# A nanobody at the active site of thioredoxin

The nanobody covered the active-site loop of Ruminococcus thioredoxin, with its tryptophan and paired cysteines, and the neighbouring loops. All structures and binding outcomes here were computed, not measured.

Target: MAVKHLTKENFAQELQVPGKHAVVDFYADWCGPCQGMKPILEELSEECPEVAFYKVNVDEQQALAVQFGISSIPTFCFFDGGALVQTVIGAQPKAQLVRVMEGCWMG

Starting nanobody: QVQLQESGGGLVEAGGSLRLSCLGSGLDFRLIDVGWFRQAPGKEREFVASISGSKGRTNYADSVKGRFTISRDNAKNTVYLQMSSLKPEDTAVYYCAGLGEGYRLVWGQGTQVTVSS

Co-folded model of the target and the binder:
């Protein structure tokens, strides 16, 4: 289960699915803290197959970044059926991301 | 207050060189990543080059590899983009960006580079 790229073309199709739980990582290639989160997100995608994991490159998808008010990177957005339910700003330990996910729809 | 200011843009003939500067205030470039970007009319902004804060690791877009060099002068809190062998396709507004406190993205206002044939 790989972390999939979102674009302005596929964003709604991927996220606006009833009952779907998704985490979206807004990042940039030049952002060091963002790169440190890559292996963590890949681990979580394998450990939590019931959650869809996505990434948005804010330099390539500027309209999406504006739509969600992204002014800090990395930013993690948590969706339930297409509704944004939680936002976390900045690099996080894996355990903290798990705690946020549990609070959103697994806890 | 964190601010970035670009300078060094202008008109240059194809094959020529320019050096862009990104001066930070309120932001210590030694500890953060800084990137250069460009946006041509009618196109989306694209990545050009970056330099990491901790190790000085550089990355370049394929379209500029071997022609552009990013560097840092920590004493002046300034990041440079040395552009050589310029082509008309390099014409764009060039922006620098950095990560401020709390992972906040900070963008400069941009500097115009025009490469004439």
């Amino acid at each position: 289960m790989a972390v999939k790229h979102l674009t302005k073309e596929n964003f709604a199709q991927e996220l606006q699915v009833p009952g779907k739980h998704a985490v979206v990582d807004f990042y940039a290639d030049w952002c060091g803290p963002c790169q440190g989160m890559k292996p963590i997100l890949e681990e979580l995608s394998e450990e939590c197959p019931e959650v869809a994991f996505y990434k948005v490159n804010v330099d390539e998808q500027q309209a999406l970044a504006v739509q969600f008010g992204i002014s800090s990177i990395p930013t993690f957005c948590f969706f339930d059926g297409g509704a944004l339910v939680q936002t976390v700003i900045g690099a996080q330990p894996k355990a903290q991301l798990v705690r946020v996910m549990e609070g959103c729809w697994m806890g | 207050q964190v601010q970035l200011q670009e300078s060094g843009g202008g008109l240059v003939e194809a094959g020529g060189s320019l050096r862009l500067s990104c001066l930070g205030s309120g932001l210590d470039f030694r500890l953060i990543d800084v990137g250069w970007f460009r946006q041509a009319p009618g196109k989306e902004r694209e990545f050009v080059a970056s330099i990491s804060g901790s190790k000085g690791r550089t990355n370049y877009a394929d379209s500029v590899k071997g022609r552009f060099t990013i560097s840092r002068d920590n004493a002046k809190n300034t990041v440079y983009l040395q552009m050589s062998s310029l082509k008309p396709e390099d014409t764009a507004v060039y922006y620098c960006a950095g990560l401020g406190e709390g992972y906040r993205l900070v963008w400069g206002q941009g500097t115009q580079v025009t490469v004439s044939s």

Numbering runs sequentially along each chain, without an antibody scheme. Every replacement was made in the binder, and each design was compared with its parent, the best design up to that point.

## CDR3 and the target's loops

The first design combined Y103V and L105Q in CDR3. Y103 had rested against target P33, G90 and A91, and L105 against target W30 and I73, with their backbones hydrogen-bonded to target I73 and S71, respectively. The variant was predicted to bind far less strongly. No reliable complex emerged, perhaps because losing a ring and adding a polar amide removed nonpolar cover.

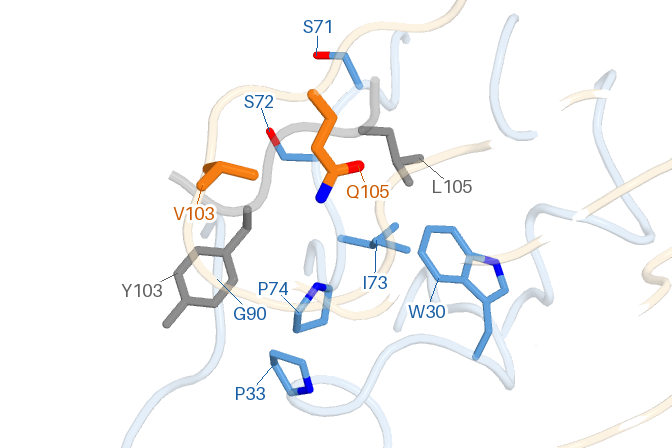
Y103V and L105Q overlaid on the parent's pose near target W30, P33 and I73, with old side chains gray, new ones orange and target residues blue. Throughout, dashed lines are the polar contacts of just the one model drawn; a bond that most other predictions lack is treated as absent in the text.

G98E and R104K altered CDR3 residues that had grazed the target, G98 at W30 and R104 at S71 and S72. Note on this pair: predicted binding went down sharply. The binding arrangement became uncertain. Lysine kept the charge, so glutamate crowding target W30 seemed the likelier cause, though neither was tested alone.

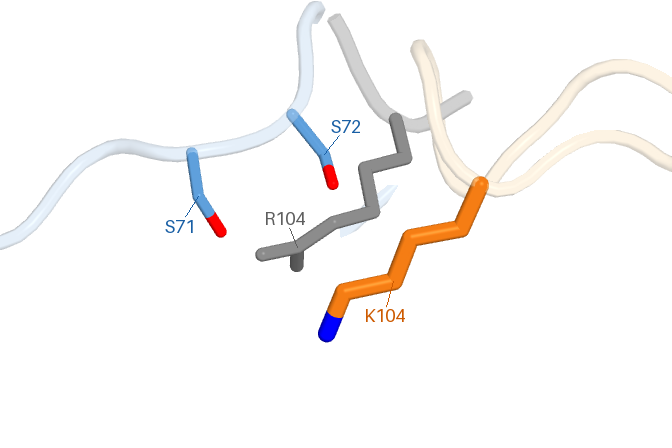
R104K beside target S71 and S72.

## CDR2 and the CDR3 turn

S54I in CDR2 and G100L in CDR3 put branched hydrophobic groups at positions without lasting target contact. The change was predicted to hurt binding severely. No dependable placement was found, and the contacts did not explain why.

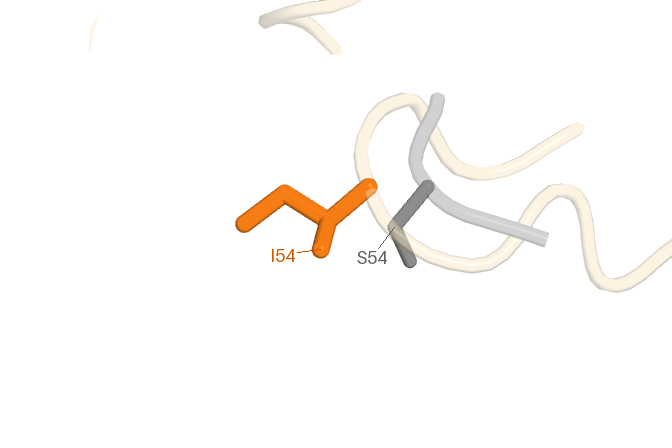
S54I, with no target residue near enough to draw.

E101S and G102N came next, in CDR3. E101 had no regular contact, while G102 had brushed target S72 and I89. The variant was predicted to bind more strongly, and it became the parent. S101 stayed free of the target and N102 only skimmed S72, so any benefit may have come from loop shape or the lost charge.

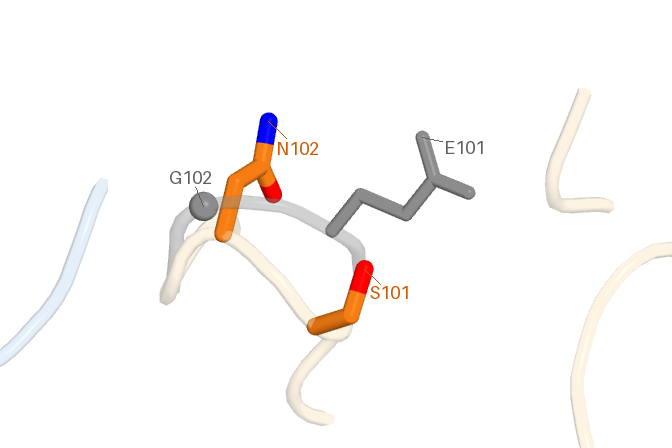
E101S and G102N, with no target residue in drawing range.

G98M and N102L enlarged the glycine beside target W30 and made the asparagine near target S72 nonpolar. Note on these replacements: modelled binding fell steeply. The complex could not be placed with confidence. Methionine, like glutamate, may have needed more room than position 98 offered, although leucine could also have contributed.

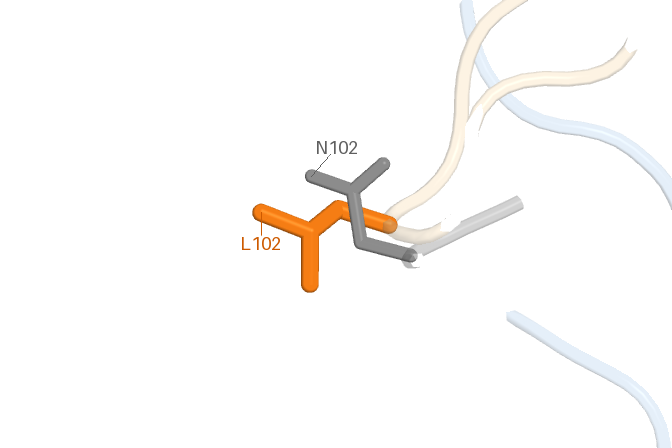
N102L overlaid on the parent's pose, with no target residue close enough to show.

## The CDR1 contact and the CDR3 flank

D33F was paired with Y103E. Binder D33, in CDR1, had touched target W30 and hydrogen-bonded to the backbone of target G32, while Y103 had covered target P33, I73, P74, G90 and A91. The change was predicted to hurt binding greatly. No clear binding mode remained. Phenylalanine could not supply that hydrogen bond, and glutamate brought charge to a largely nonpolar patch, so either could have been responsible.

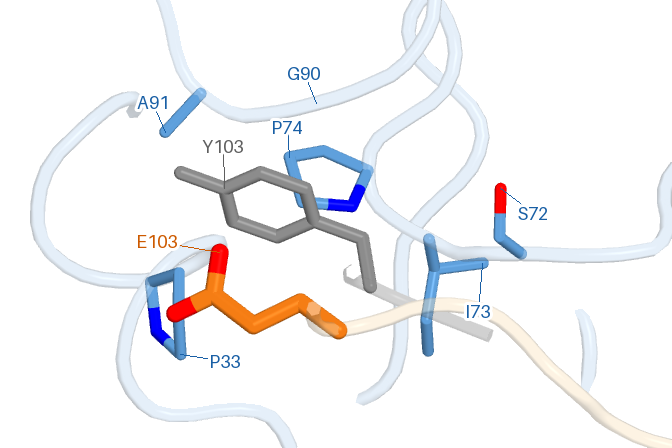
Y103E among target P33, I73, P74, G90 and A91.

S50L and R104G replaced a CDR2 serine lying against target W30 and an arginine that, in this parent, hydrogen-bonded to target S71. The variant was expected to bind much less strongly. Its position on the target was unresolved. Leucine may have crowded the tryptophan, while glycine removed a polar side chain and may have loosened CDR3.

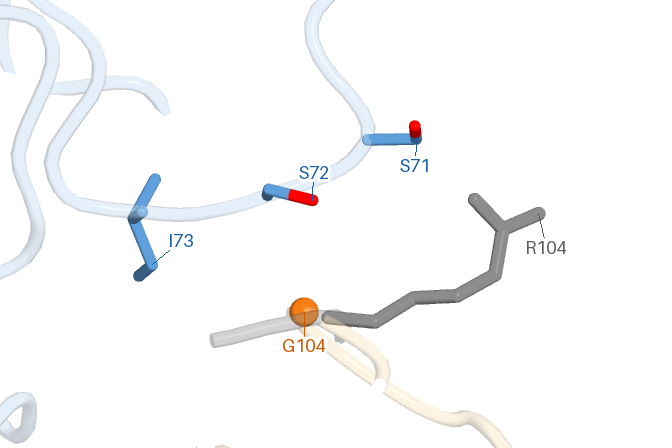
R104G overlaid on the parent's pose near target S71, S72 and I73.

G100L was then tried alone, at a glycine that still had no persistent contact. Note on G100L: predicted binding went up, and the replacement was carried forward. Leucine gained no steady contact either, but may have restricted the loop usefully. This cast suspicion on S54I in the earlier pair, although the parent had since changed.

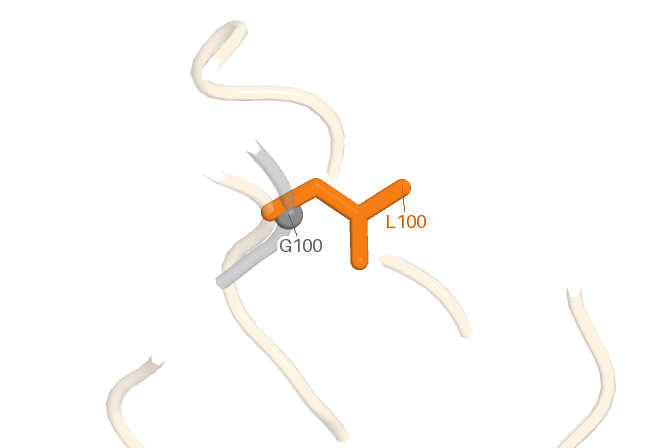
G100L, with no target residue near enough to draw.

R104Q and L105A shortened adjacent CDR3 side chains. R104 had lightly touched target S71 and S72, and L105 had leaned on target W30, S71 and I73, with a backbone hydrogen bond to S71. The change was predicted to hurt binding badly. No trustworthy complex was obtained, plausibly because alanine could not fill the leucine's space, though glutamine's share was unknown.

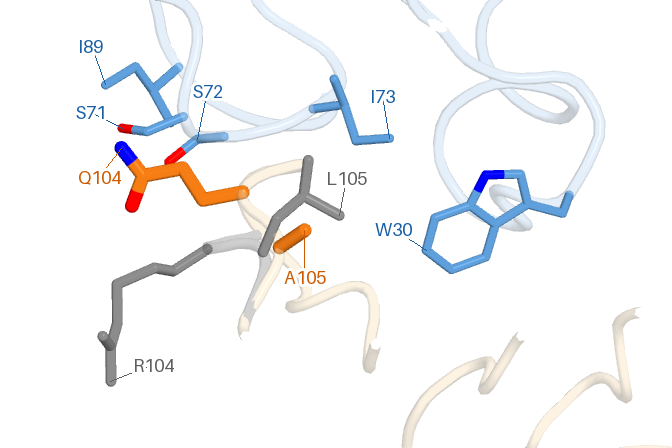
R104Q and L105A overlaid on the parent's pose near target W30, S71, S72 and I73.

## The outskirts of CDR1 and CDR2

F29Y added a hydroxyl in CDR1 and R57G removed a charged side chain in CDR2, both at sites without sustained target contact. The variant was predicted to bind more strongly, and it became the parent. Neither new residue engaged the target, but binder I32 now met target P33 and binder Y103 lost target P74. A small shift in seating may have helped, but could not be credited to either replacement.

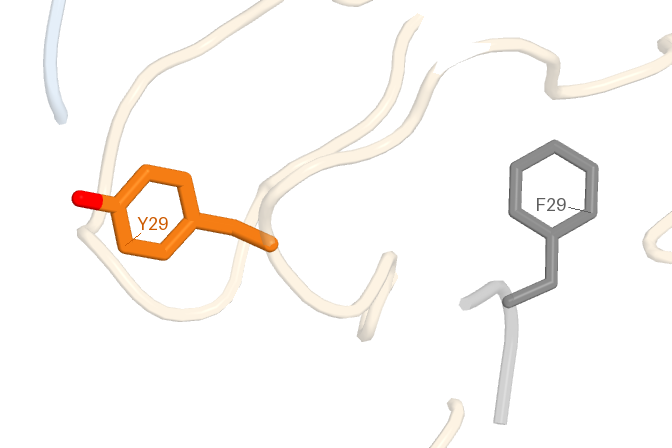
F29Y, with the old binder overlaid on the new pose and no target residue in drawing range.

G53L added bulk at a CDR2 glycine with no stable contact. Note on G53L: predicted binding stayed about level, and the parent was kept. Leucine also stayed clear of the target, suggesting spare room but nothing to gain.

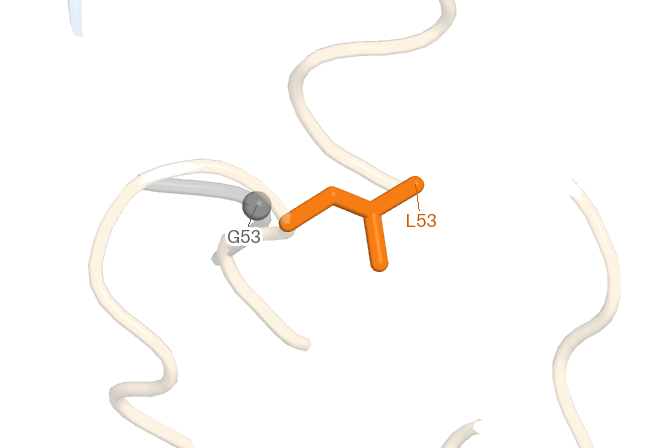
G53L, with no target residue close enough to show.

## The active-site loop and its surroundings

A97V enlarged a CDR3 alanine that sat against target W30. The change was predicted to be roughly neutral for binding and was not retained. Valine preserved the contact, and binder L105 picked up target S71. The site apparently tolerated a somewhat larger nonpolar group.

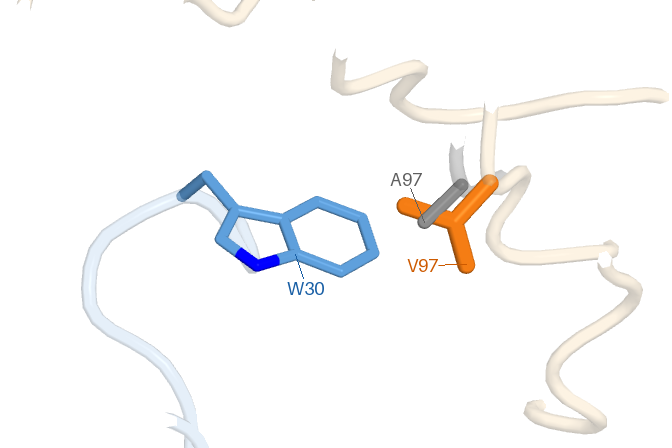
A97V beside target W30.

I32L and L105P altered the CDR1 isoleucine touching target P33 and the CDR3 leucine touching target W30 and I73. The variant was expected to bind far less strongly. It had no well-defined orientation. Proline lacks an amide hydrogen and constrains the chain, so it may have disrupted the backbone pairing of position 105 with target S71, though I32L could not be excluded.

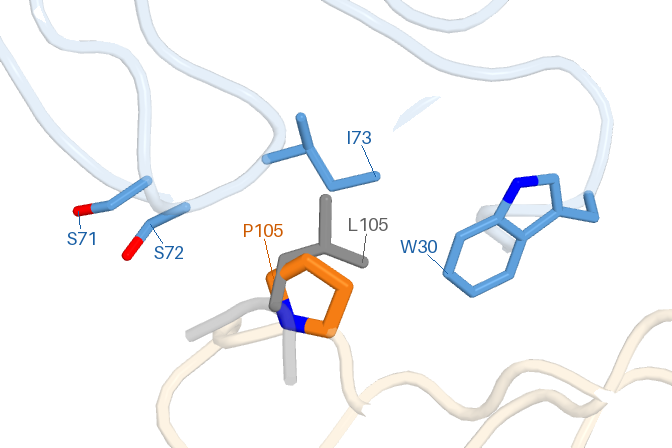
L105P near target W30, S71, S72 and I73.

G98R and Y103S changed the glycine at the edge of target W30 and the tyrosine over target P33, G90 and A91. Note on this combination: computed binding dropped heavily. The modelling settled on no convincing complex. Both added bulk at 98 and loss of the ring at 103 echoed earlier designs, but their effects remained inseparable.

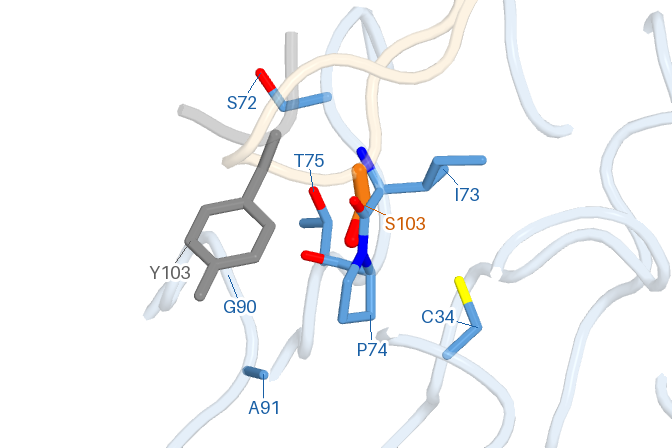
Y103S overlaid on the parent's pose near target I73, P74, G90 and A91.

L99F replaced a CDR3 leucine nestled against target W30, C31 and P33. The change was predicted to hurt binding greatly. No credible placement survived this single replacement, suggesting that the hollow suited a branched aliphatic group better than a wider, rigid ring.

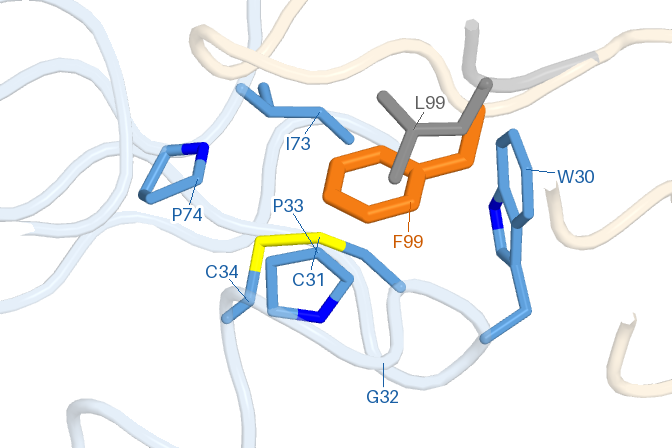
L99F overlaid on the parent's pose near target W30, C31, P33 and I73.

D33Y replaced the binder aspartate that touched target W30 and hydrogen-bonded to target G32. The variant was predicted to bind much less strongly. Tyrosine lay against target W30, G32 and P33, and binder Y103 regained target P74, but the G32 hydrogen bond disappeared. Binder S50 also lost target W30, and framework R45 lost its backbone hydrogen bond to target Q62. As may have happened with phenylalanine, the ring seemed to displace the binder while sacrificing a polar anchor.

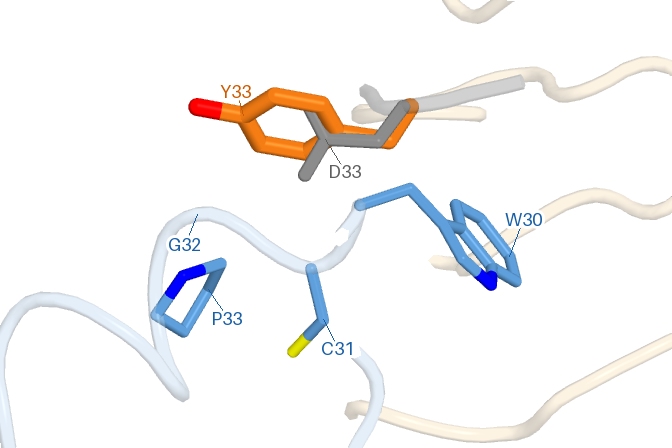
D33Y near target W30, C31, G32 and P33.

K55D reversed the charge of a CDR2 residue with no consistent target contact. Note on K55D: predicted binding stayed about the same, so the parent stood. Aspartate formed no steady contact either, suggesting that charge mattered little here.

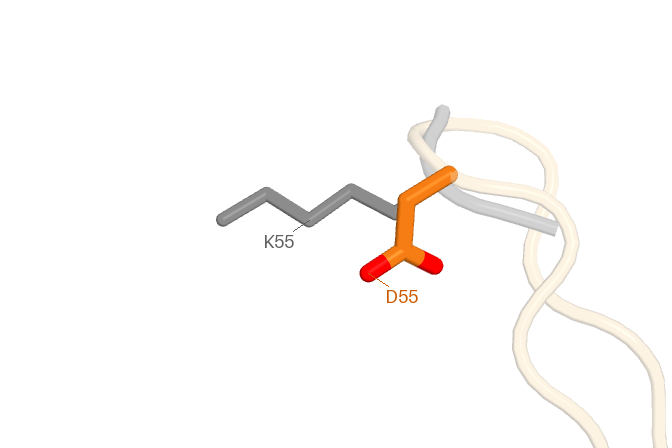
K55D, with no target residue near enough to draw.

## The whole interface

The best design carried F29Y, R57G, G100L, E101S and G102N. Its modelled interface was confident, and its predicted binding was far better than that of the start.

Final nanobody: QVQLQESGGGLVEAGGSLRLSCLGSGLDYRLIDVGWFRQAPGKEREFVASISGSKGGTNYADSVKGRFTISRDNAKNTVYLQMSSLKPEDTAVYYCAGLLSNYRLVWGQGTQVTVSS

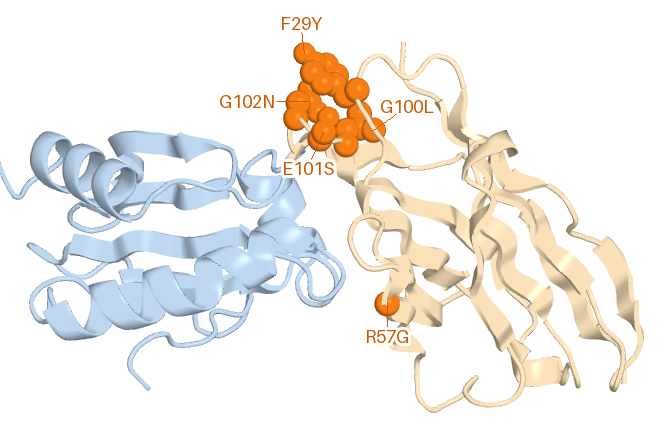
The final complex, with the target pale blue, the binder pale orange and side chains that differ from the start as orange spheres.

The predictions favored a close fit around target W30, supplied by binder D33, F37, S50, A97, L99 and L105. Binder I32, L99 and Y103 covered target P33. Hydrogen bonds joined binder Y103 to target I73 and binder L105 to target S71, backbone to backbone, while binder R45 held target Q62.

The clearest preferences were for a small hydrogen-bonding aspartate at binder position 33 and leucine at 99, with aromatic rings to be avoided at both. Alanine or valine suited 97. Paired replacements argued less firmly for keeping serine at 50, glycine at 98, tyrosine at 103, arginine at 104 and leucine at 105, and against proline at 105. The predicted gains all came from positions with little or no direct contact, so the predictions favored preserving the central contacts and adjusting the loops around them.